Biochemist: A glutamate sits on a helix of our target, the molybdopterin synthase sulfur carrier subunit, with hydrophobic patches on either side. The binder facing it is an antibody Fv.

The target sequence is: MDDLGSDIKAVKIKLLFFGSLAESMGEREIEVVLSKGTTISQLLDRFQLSDIVNNGVKVAINGEIIQNHGEIIADSSEVAFLPPFSGG

The starting design is: VH: QVQLVQSGAEVKKPGSSVKVSCKASGYTFSDANINWVRQAPGQGLEYLGIINLLLDYTNYNEKFKGRVTITADKSTSTAYMELSSLRSEDTAVYYCARNDILGPSASAGLDVWGQGTMVTVSS VL: DVVMTQSPLSLPVTLGQPASISCRSSQSLVDWDGNNQLYWFQQRPGQSPRRLIYQASNRDSGVPDRFSGSGSGTDFTLKISRVEAEDVGVYYCMQSMESPYTFGQGTKLEIK

The predicted pose of the binder on its target:
Amino acid sequence: MDDLGSDIKAVKIKLLFFGSLAESMGEREIEVVLSKGTTISQLLDRFQLSDIVNNGVKVAINGEIIQNHGEIIADSSEVAFLPPFSGG
Amino acid sequence: QVQLVQSGAEVKKPGSSVKVSCKASGYTFSDANINWVRQAPGQGLEYLGIINLLLDYTNYNEKFKGRVTITADKSTSTAYMELSSLRSEDTAVYYCARNDILGPSASAGLDVWGQGTMVTVSS
Amino acid sequence: DVVMTQSPLSLPVTLGQPASISCRSSQSLVDWDGNNQLYWFQQRPGQSPRRLIYQASNRDSGVPDRFSGSGSGTDFTLKISRVEAEDVGVYYCMQSMESPYTFGQGTKLEIK
């Protein structure tokens, strides 16, 4: 069945957590399923990460820091959350 | 005040299952993970696994793979750990412990623990 | 799994004297930002564990300043500068760098 305007298709991605954020999440790498067309901003809102990103946690996709959070997350992406260095 | 209150002691036969509850209060339930740790009599601490209530994600110690299941009911702010195919060596005190998902470094690691639930497995 | 090795496993101490507990990990616990993912817990007789030290050297609120943690990488130490009667119990280190989280065997502190 061709779904006309339906968003039943999904993408599977990896979330990667570094530093103290990894401990908070309970794992350094997890797989999640998102609706096709989900943006970085929507991911952040869904998981309540918008405030920490606004306060210095960087988002990287496939190893590249992304500043445009309106970008759509592609299937099989690796989305990394990089806290600022706490040393100083 | 943040509190984790666990269900009461249980006596089980080998081959059966046990389900221990951990009721949270004093914070927003989905703001923290619930971890499970056990301690056999006279022995040290052993980590079983975690549930992340924000992502609905669980991760288990491979030692217990296939026997441990961690779940939660957000409407009652209660986490559960079920251990199946019980053996005498599963006799232990089972603890739940939390850590904040988005908190500062001081909230990382197992900062608040439940009182423990004794599970005795005997024939 | 990361192996956590404590020494000594039994620590009889004269009241008022210092105590020192060693914890060694089979892998580095330094994360990407330079912090060590190493924690110390105290378990008094008949009680649940209580966290004392987070990230190797930071004392939890309400923990007396006679407790201190130090070390980096694979070698860590918990020190009690002047042991009091209430310090009796078992002390555990724990790592959170790698799943599953793992604990040392425990160090039983007793007043002799």

How do they meet?

Structural biologist: All structures and outcomes here are computed, and no affinity is measured. H: and L: mark the binder's heavy and light chains, numbered sequentially rather than by an antibody scheme. Target residues have no prefix.

That glutamate, Glu23, hydrogen-bonds to L:Tyr39, L:Ser96 and the backbone of H:Gly109. On one side, L:Trp32 lies against Phe18, Gly19, Leu82, Pro83 and Phe85. On the other, heavy-chain leucines meet Phe17, Met25, Phe47, Gln48 and Ile52. Each step is compared with the parent, the best design so far.

Biochemist: What happens with H:Ile101Tyr/L:Trp32Ile/L:Gln37Glu/L:Tyr39Asn?

Structural biologist: Predicted affinity decreases, so the starting design remains the parent. There, H:Ile101 in CDR-H3 touches Met25 and bonds to Ser24 through its backbone. In CDR-L1, L:Trp32 covers its hydrophobic patch, L:Tyr39 bonds to Glu23, and L:Gln37 grazes Ser20 and Glu23.

The variant cannot be placed reliably. Shrinking two aromatics may sacrifice their contacts, and the new glutamate may repel Glu23, but no single mutation can be blamed.

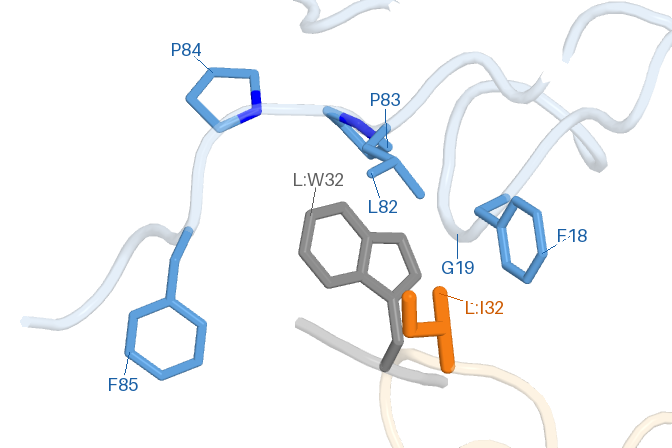
L:Trp32Ile near Phe18, Gly19 and Leu82 through Phe85, with the old side chain gray, the new one orange and target residues blue. Here and below, any dashes link polar atoms that lie close in one sampled model; a bond that most other predictions lack is treated as absent in the text.

Biochemist: What about L:Asp33Arg?

Structural biologist: It ranks worse and is dropped. This CDR-L1 aspartate only brushes Pro84, Phe85 and Ser86, and the arginine's placement is uncertain. Reversing the charge while lengthening the side chain could disturb the loop, but such faint contacts do not explain the result.

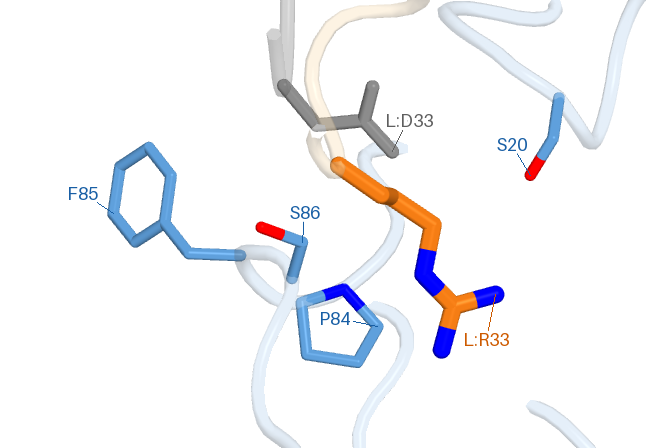
L:Asp33Arg beside target Ser20, Pro84, Phe85 and Ser86.

Biochemist: And L:Met97Tyr, in CDR-L3?

Structural biologist: The modelled interaction gets stronger, and this becomes the parent. Both residues hydrogen-bond to Arg28 through their backbone, which needs no particular side chain. The gain appears nearby, where L:Tyr101 forms a hydrogen bond to the backbone of Glu23. The new ring may therefore act indirectly, by adjusting how the loop sits.

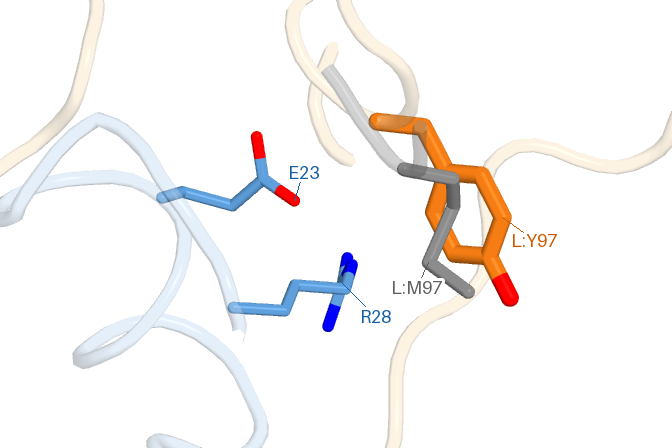
L:Met97Tyr with target Glu23 and Arg28.

Biochemist: How does H:Gly109Lys fare?

Structural biologist: Predicted binding is far weaker, and the glycine stays. In this parent it makes no persistent target contact, and the lysine variant has no dependable pose. Glycine fits tight spaces and allows unusual backbone angles, so CDR-H3 may be unable to take a long side chain here without shifting.

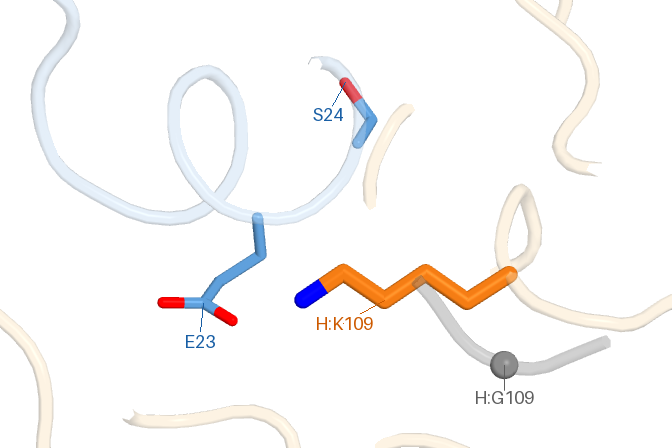
H:Gly109Lys laid onto the parent's pose, near target Glu23 and Ser24.

Biochemist: In the same loop, what does H:Asn99Asp do?

Structural biologist: It ranks far worse and is not kept. The asparagine hydrogen-bonds to the backbone of Ser24. Aspartate is similar in shape, but its side chain cannot donate a hydrogen bond, and it brings negative charge near Glu23. Either could matter, though the variant's own contacts are unresolved.

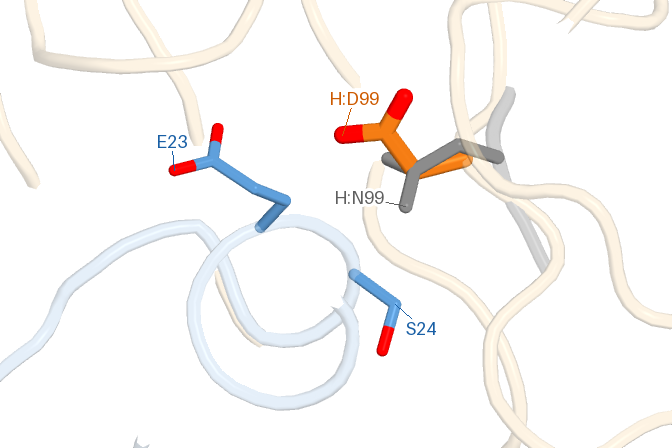
H:Asn99Asp superimposed on the parent's pose, with target Glu23 and Ser24.

Biochemist: What comes of L:Gln37Leu?

Structural biologist: Predicted affinity is about the same, so the parent stands. Leucine rests against Glu23 as glutamine does, suggesting that the amide is dispensable. Elsewhere, the salt bridge from L:Asp31 to Arg28 disappears, as do hydrogen bonds from L:Trp32 to the Pro83 backbone and from L:Tyr101 to the Glu23 backbone. The contacts do not explain why those losses cost so little.

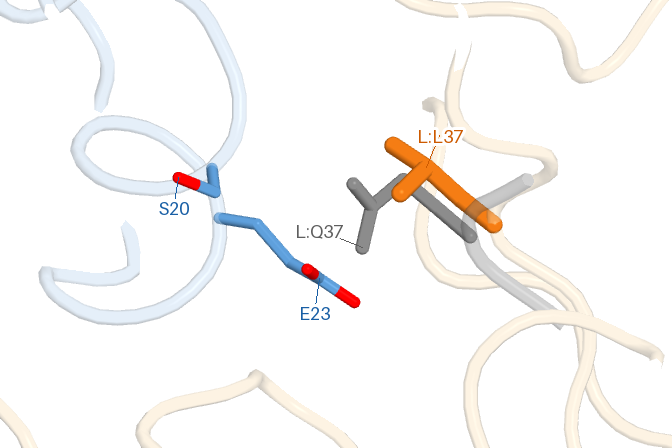
L:Gln37Leu next to target Ser20 and Glu23.

Biochemist: And H:Leu54Tyr, in CDR-H2?

Structural biologist: This is expected to be a much weaker binder, and it is set aside. The leucine nestles against Phe47 and Gln48. No trustworthy pose emerges with tyrosine, but its longer, rigid ring and polar hydroxyl may fit poorly where a compact aliphatic group sits.

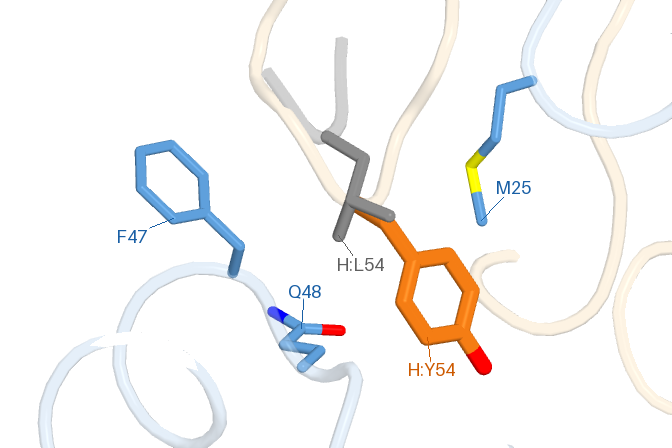
H:Leu54Tyr near target Met25, Phe47 and Gln48.

Biochemist: What is the effect of L:Ser96Tyr?

Structural biologist: The modelled interaction gets much weaker, so serine is retained. This small CDR-L3 residue hydrogen-bonds to Glu23. Tyrosine also has a hydroxyl, but holds it much farther from the backbone. It plausibly overshoots the glutamate and crowds its other partners, although the variant's geometry is uncertain.

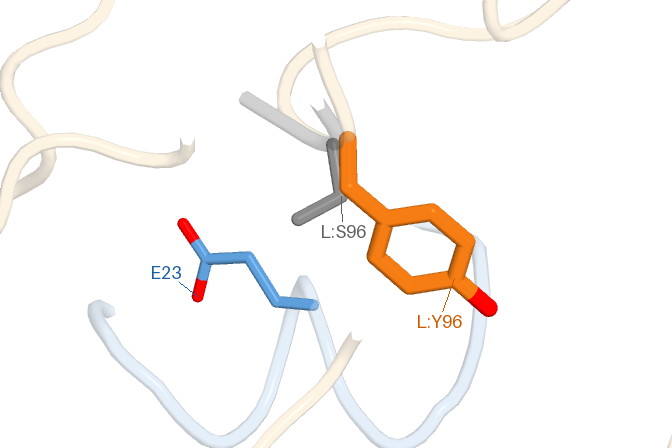
L:Ser96Tyr with target Glu23.

Biochemist: How about H:Leu54Gly?

Structural biologist: Predicted affinity decreases sharply, and the parent is unchanged. Glycine removes the side chain that meets Phe47 and Gln48 and may loosen the loop, though the variant cannot be positioned with confidence. Together with the tyrosine result, this suggests a preference for a medium-sized hydrophobic residue.

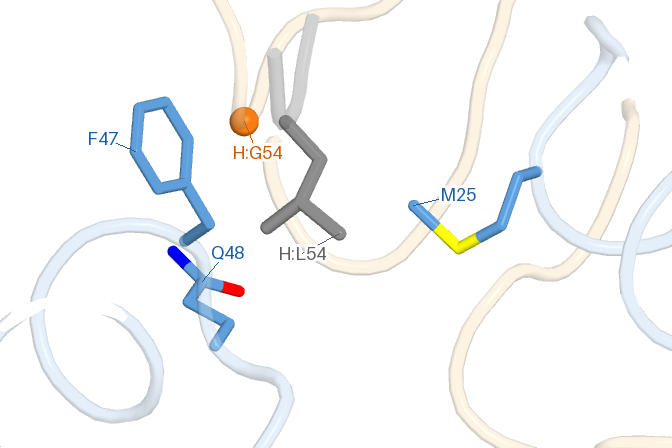
H:Leu54Gly beside target Met25, Phe47 and Gln48.

Biochemist: What happens with H:Leu55Met/H:Leu102Phe/L:Gly34Tyr/L:Asn35Val?

Structural biologist: Predicted binding is stronger, and all four mutations carry forward. In CDR-H2, H:Met55 keeps the leucine's contacts with Met25, Ile30 and Phe47 but loses Phe17. In CDR-H3, H:Phe102 keeps Leu49 and Ile52 while exchanging Met25 for Gln48. In CDR-L1, L:Tyr34 reaches Phe85, where glycine has no lasting contact, and L:Val35 settles against Ser20, which asparagine only skims.

Other residues adjust too. H:Asn99 gains a hydrogen bond to the Glu23 backbone while L:Tyr101 loses its own. L:Asp31 trades packing against Gly19 for a bond to its backbone, L:Trp32 loses contact with Gly19, and L:Asp33 meets Pro83. Broader nonpolar coverage is a reasonable explanation, but the credit belongs to the set.

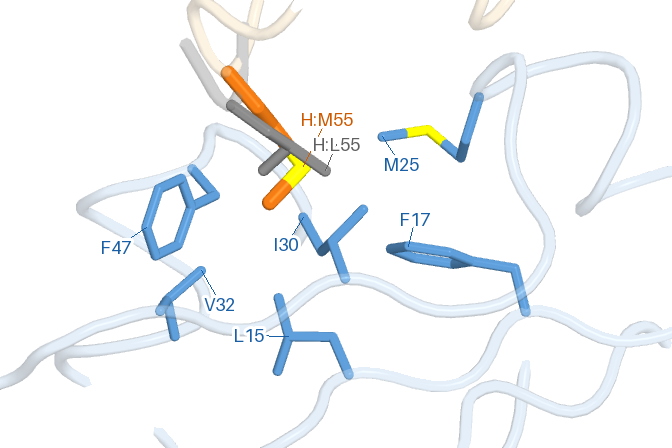
H:Leu55Met among target Leu15, Phe17, Met25, Ile30, Val32 and Phe47.

Biochemist: What does L:Ser99Gln do?

Structural biologist: Predicted affinity increases, making this the new parent. The CDR-L3 serine scarcely reaches Glu27, whereas glutamine hydrogen-bonds to the backbone of Gly26. Its extra length probably brings a polar group within range of the target loop, where backbone groups are available for bonding.

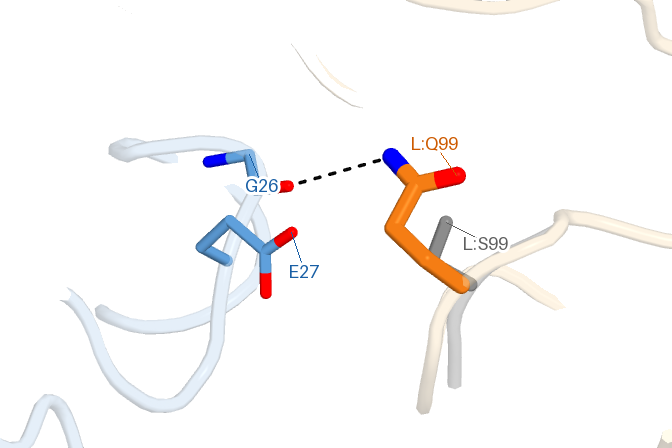
L:Ser99Gln near target Gly26 and Glu27.

Biochemist: How does H:Gly109Lys fare in this parent?

Structural biologist: It ranks far worse and is discarded. Here the glycine's backbone bonds to Glu23. Lysine lies against Glu23 and Ser24 and hydrogen-bonds to Ser24, but that backbone bond is gone. So are the bonds from H:Tyr57 to the Met25 backbone and from the H:Ile101 backbone to Ser24, along with the contact between H:Phe102 and Leu49.

New packing of H:Leu54 against Phe47 and L:Asp31 against Gly19 apparently does not compensate. A positive charge near a glutamate looks attractive, but no salt bridge appears, and the added bulk seems to disrupt the surrounding bonds.

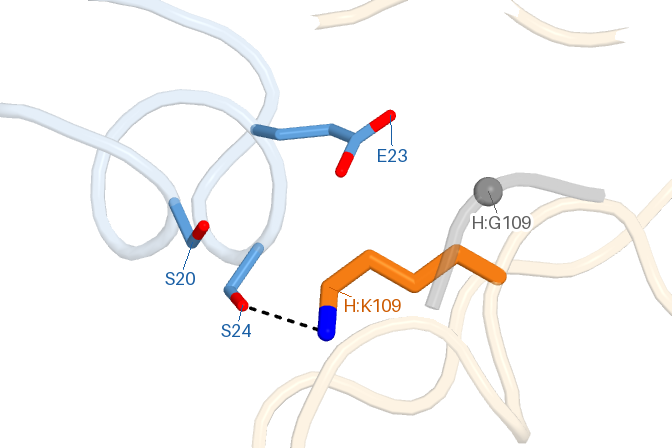
H:Gly109Lys with target Ser20, Glu23 and Ser24.

Biochemist: And H:Asn52Val/H:Tyr57Phe/L:Asp33Asn/L:Tyr34Phe?

Structural biologist: The modelled interaction gets far weaker, and none of these is kept. In the parent, H:Asn52 and H:Tyr57 of CDR-H2 both hydrogen-bond to the Met25 backbone, which valine and phenylalanine side chains cannot do. L:Asp33 now lies against Gly19, Ser20 and Pro83 and bonds to both the backbone and side chain of Ser20, an arrangement that neutral asparagine may support less well. L:Tyr34 touches Phe85, and phenylalanine at least preserves the ring.

Lost hydrogen bonding is a plausible cause, but with no reliable pose and four simultaneous mutations, it cannot be assigned to one position.

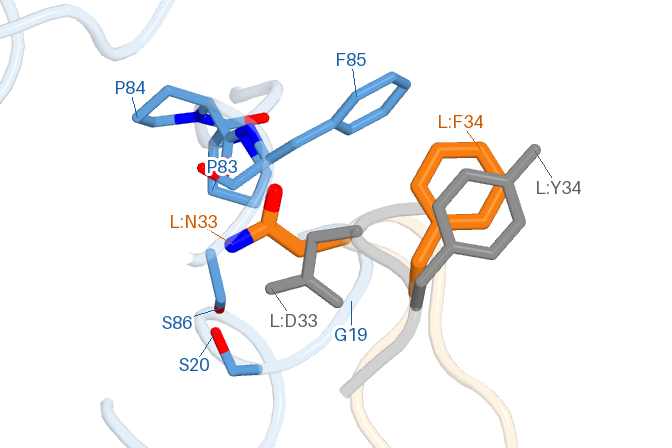
L:Asp33Asn/L:Tyr34Phe laid onto the parent's pose, near target Gly19, Ser20 and Pro83 through Ser86.

Biochemist: What about H:Asp31Ser, in CDR-H1?

Structural biologist: It ranks about the same, and the parent stays. Neither residue contacts the target consistently, so the charge here seems to matter little. The backbone bond from H:Ile101 to Ser24 is lost without an evident penalty.

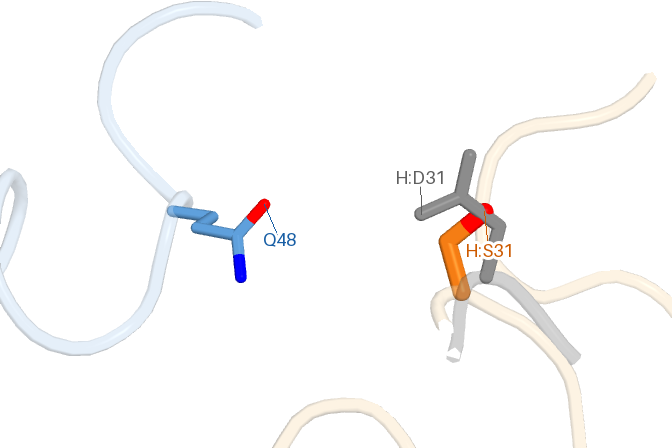
H:Asp31Ser with target Gln48.

Biochemist: What does L:Gln37Leu do in the current parent?

Structural biologist: Predicted binding is essentially unchanged, so glutamine remains. It now rests against Ser20, while leucine touches both Ser20 and Glu23. The position accepts either residue in two different parents, and an added contact need not bring an advantage.

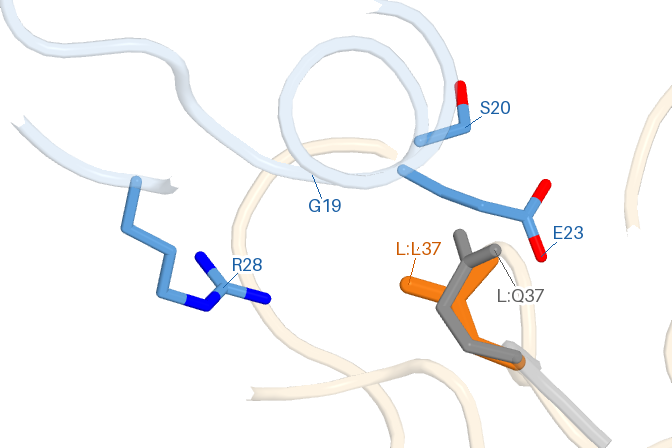
L:Gln37Leu among target Gly19, Ser20, Glu23 and Arg28.

Biochemist: Which design is best overall?

Structural biologist: The one carrying H:Leu55Met/H:Leu102Phe/L:Gly34Tyr/L:Asn35Val/L:Met97Tyr/L:Ser99Gln. It ranks far better than the start, and its interface is predicted with confidence.

Its sequence is: VH: QVQLVQSGAEVKKPGSSVKVSCKASGYTFSDANINWVRQAPGQGLEYLGIINLLMDYTNYNEKFKGRVTITADKSTSTAYMELSSLRSEDTAVYYCARNDIFGPSASAGLDVWGQGTMVTVSS VL: DVVMTQSPLSLPVTLGQPASISCRSSQSLVDWDYVNQLYWFQQRPGQSPRRLIYQASNRDSGVPDRFSGSGSGTDFTLKISRVEAEDVGVYYCMQSYEQPYTFGQGTKLEIK

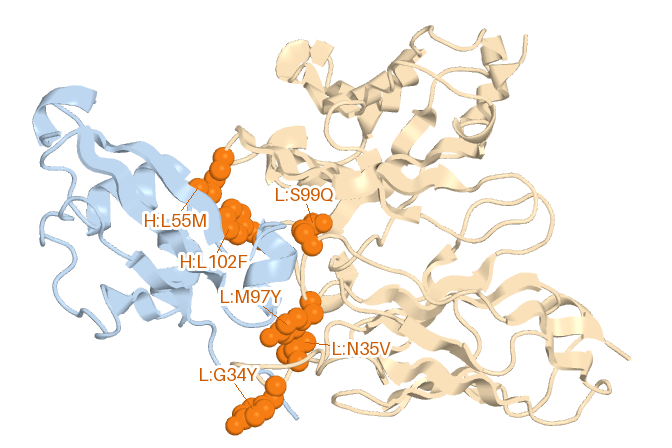
The whole final complex, with the target pale blue, the binder pale orange and side chains that differ from the start as orange spheres.

Biochemist: So what does this target want from a binder?

Structural biologist: The predictions favor a close-fitting polar center with hydrophobic flanks. Around Glu23, that means neutral hydrogen-bond donors and little extra bulk: L:Tyr39, a small L:Ser96, the amide of H:Asn99 and the backbone of H:Gly109. They also favor polar side chains that reach the target's backbone, with H:Asn33 at Ser24, H:Asn52 and H:Tyr57 at Met25, and the longer L:Gln99 at Gly26. L:Asp33 pairs with Ser20, while Arg28 has L:Asp31 for a salt bridge and L:Tyr97 packed against it.

On one flank, the favored design places the aromatic L:Trp32 and L:Tyr34 over Phe18, Leu82, Pro83 and Phe85. On the other, a medium-sized H:Leu54 joins H:Met55 and H:Phe102 across Met25, Ile30 and the stretch from Phe47 to Ile52. Among these flank positions, only H:Leu54 is varied on its own.

The predictions disfavor bulky replacements for L:Ser96 or H:Gly109, a negative charge in place of H:Asn99, arginine in place of L:Asp33, and either tyrosine or glycine in place of H:Leu54. Less directly, the combined mutations argue against shrinking the CDR-L1 aromatics or removing the polar groups that meet the target's backbone.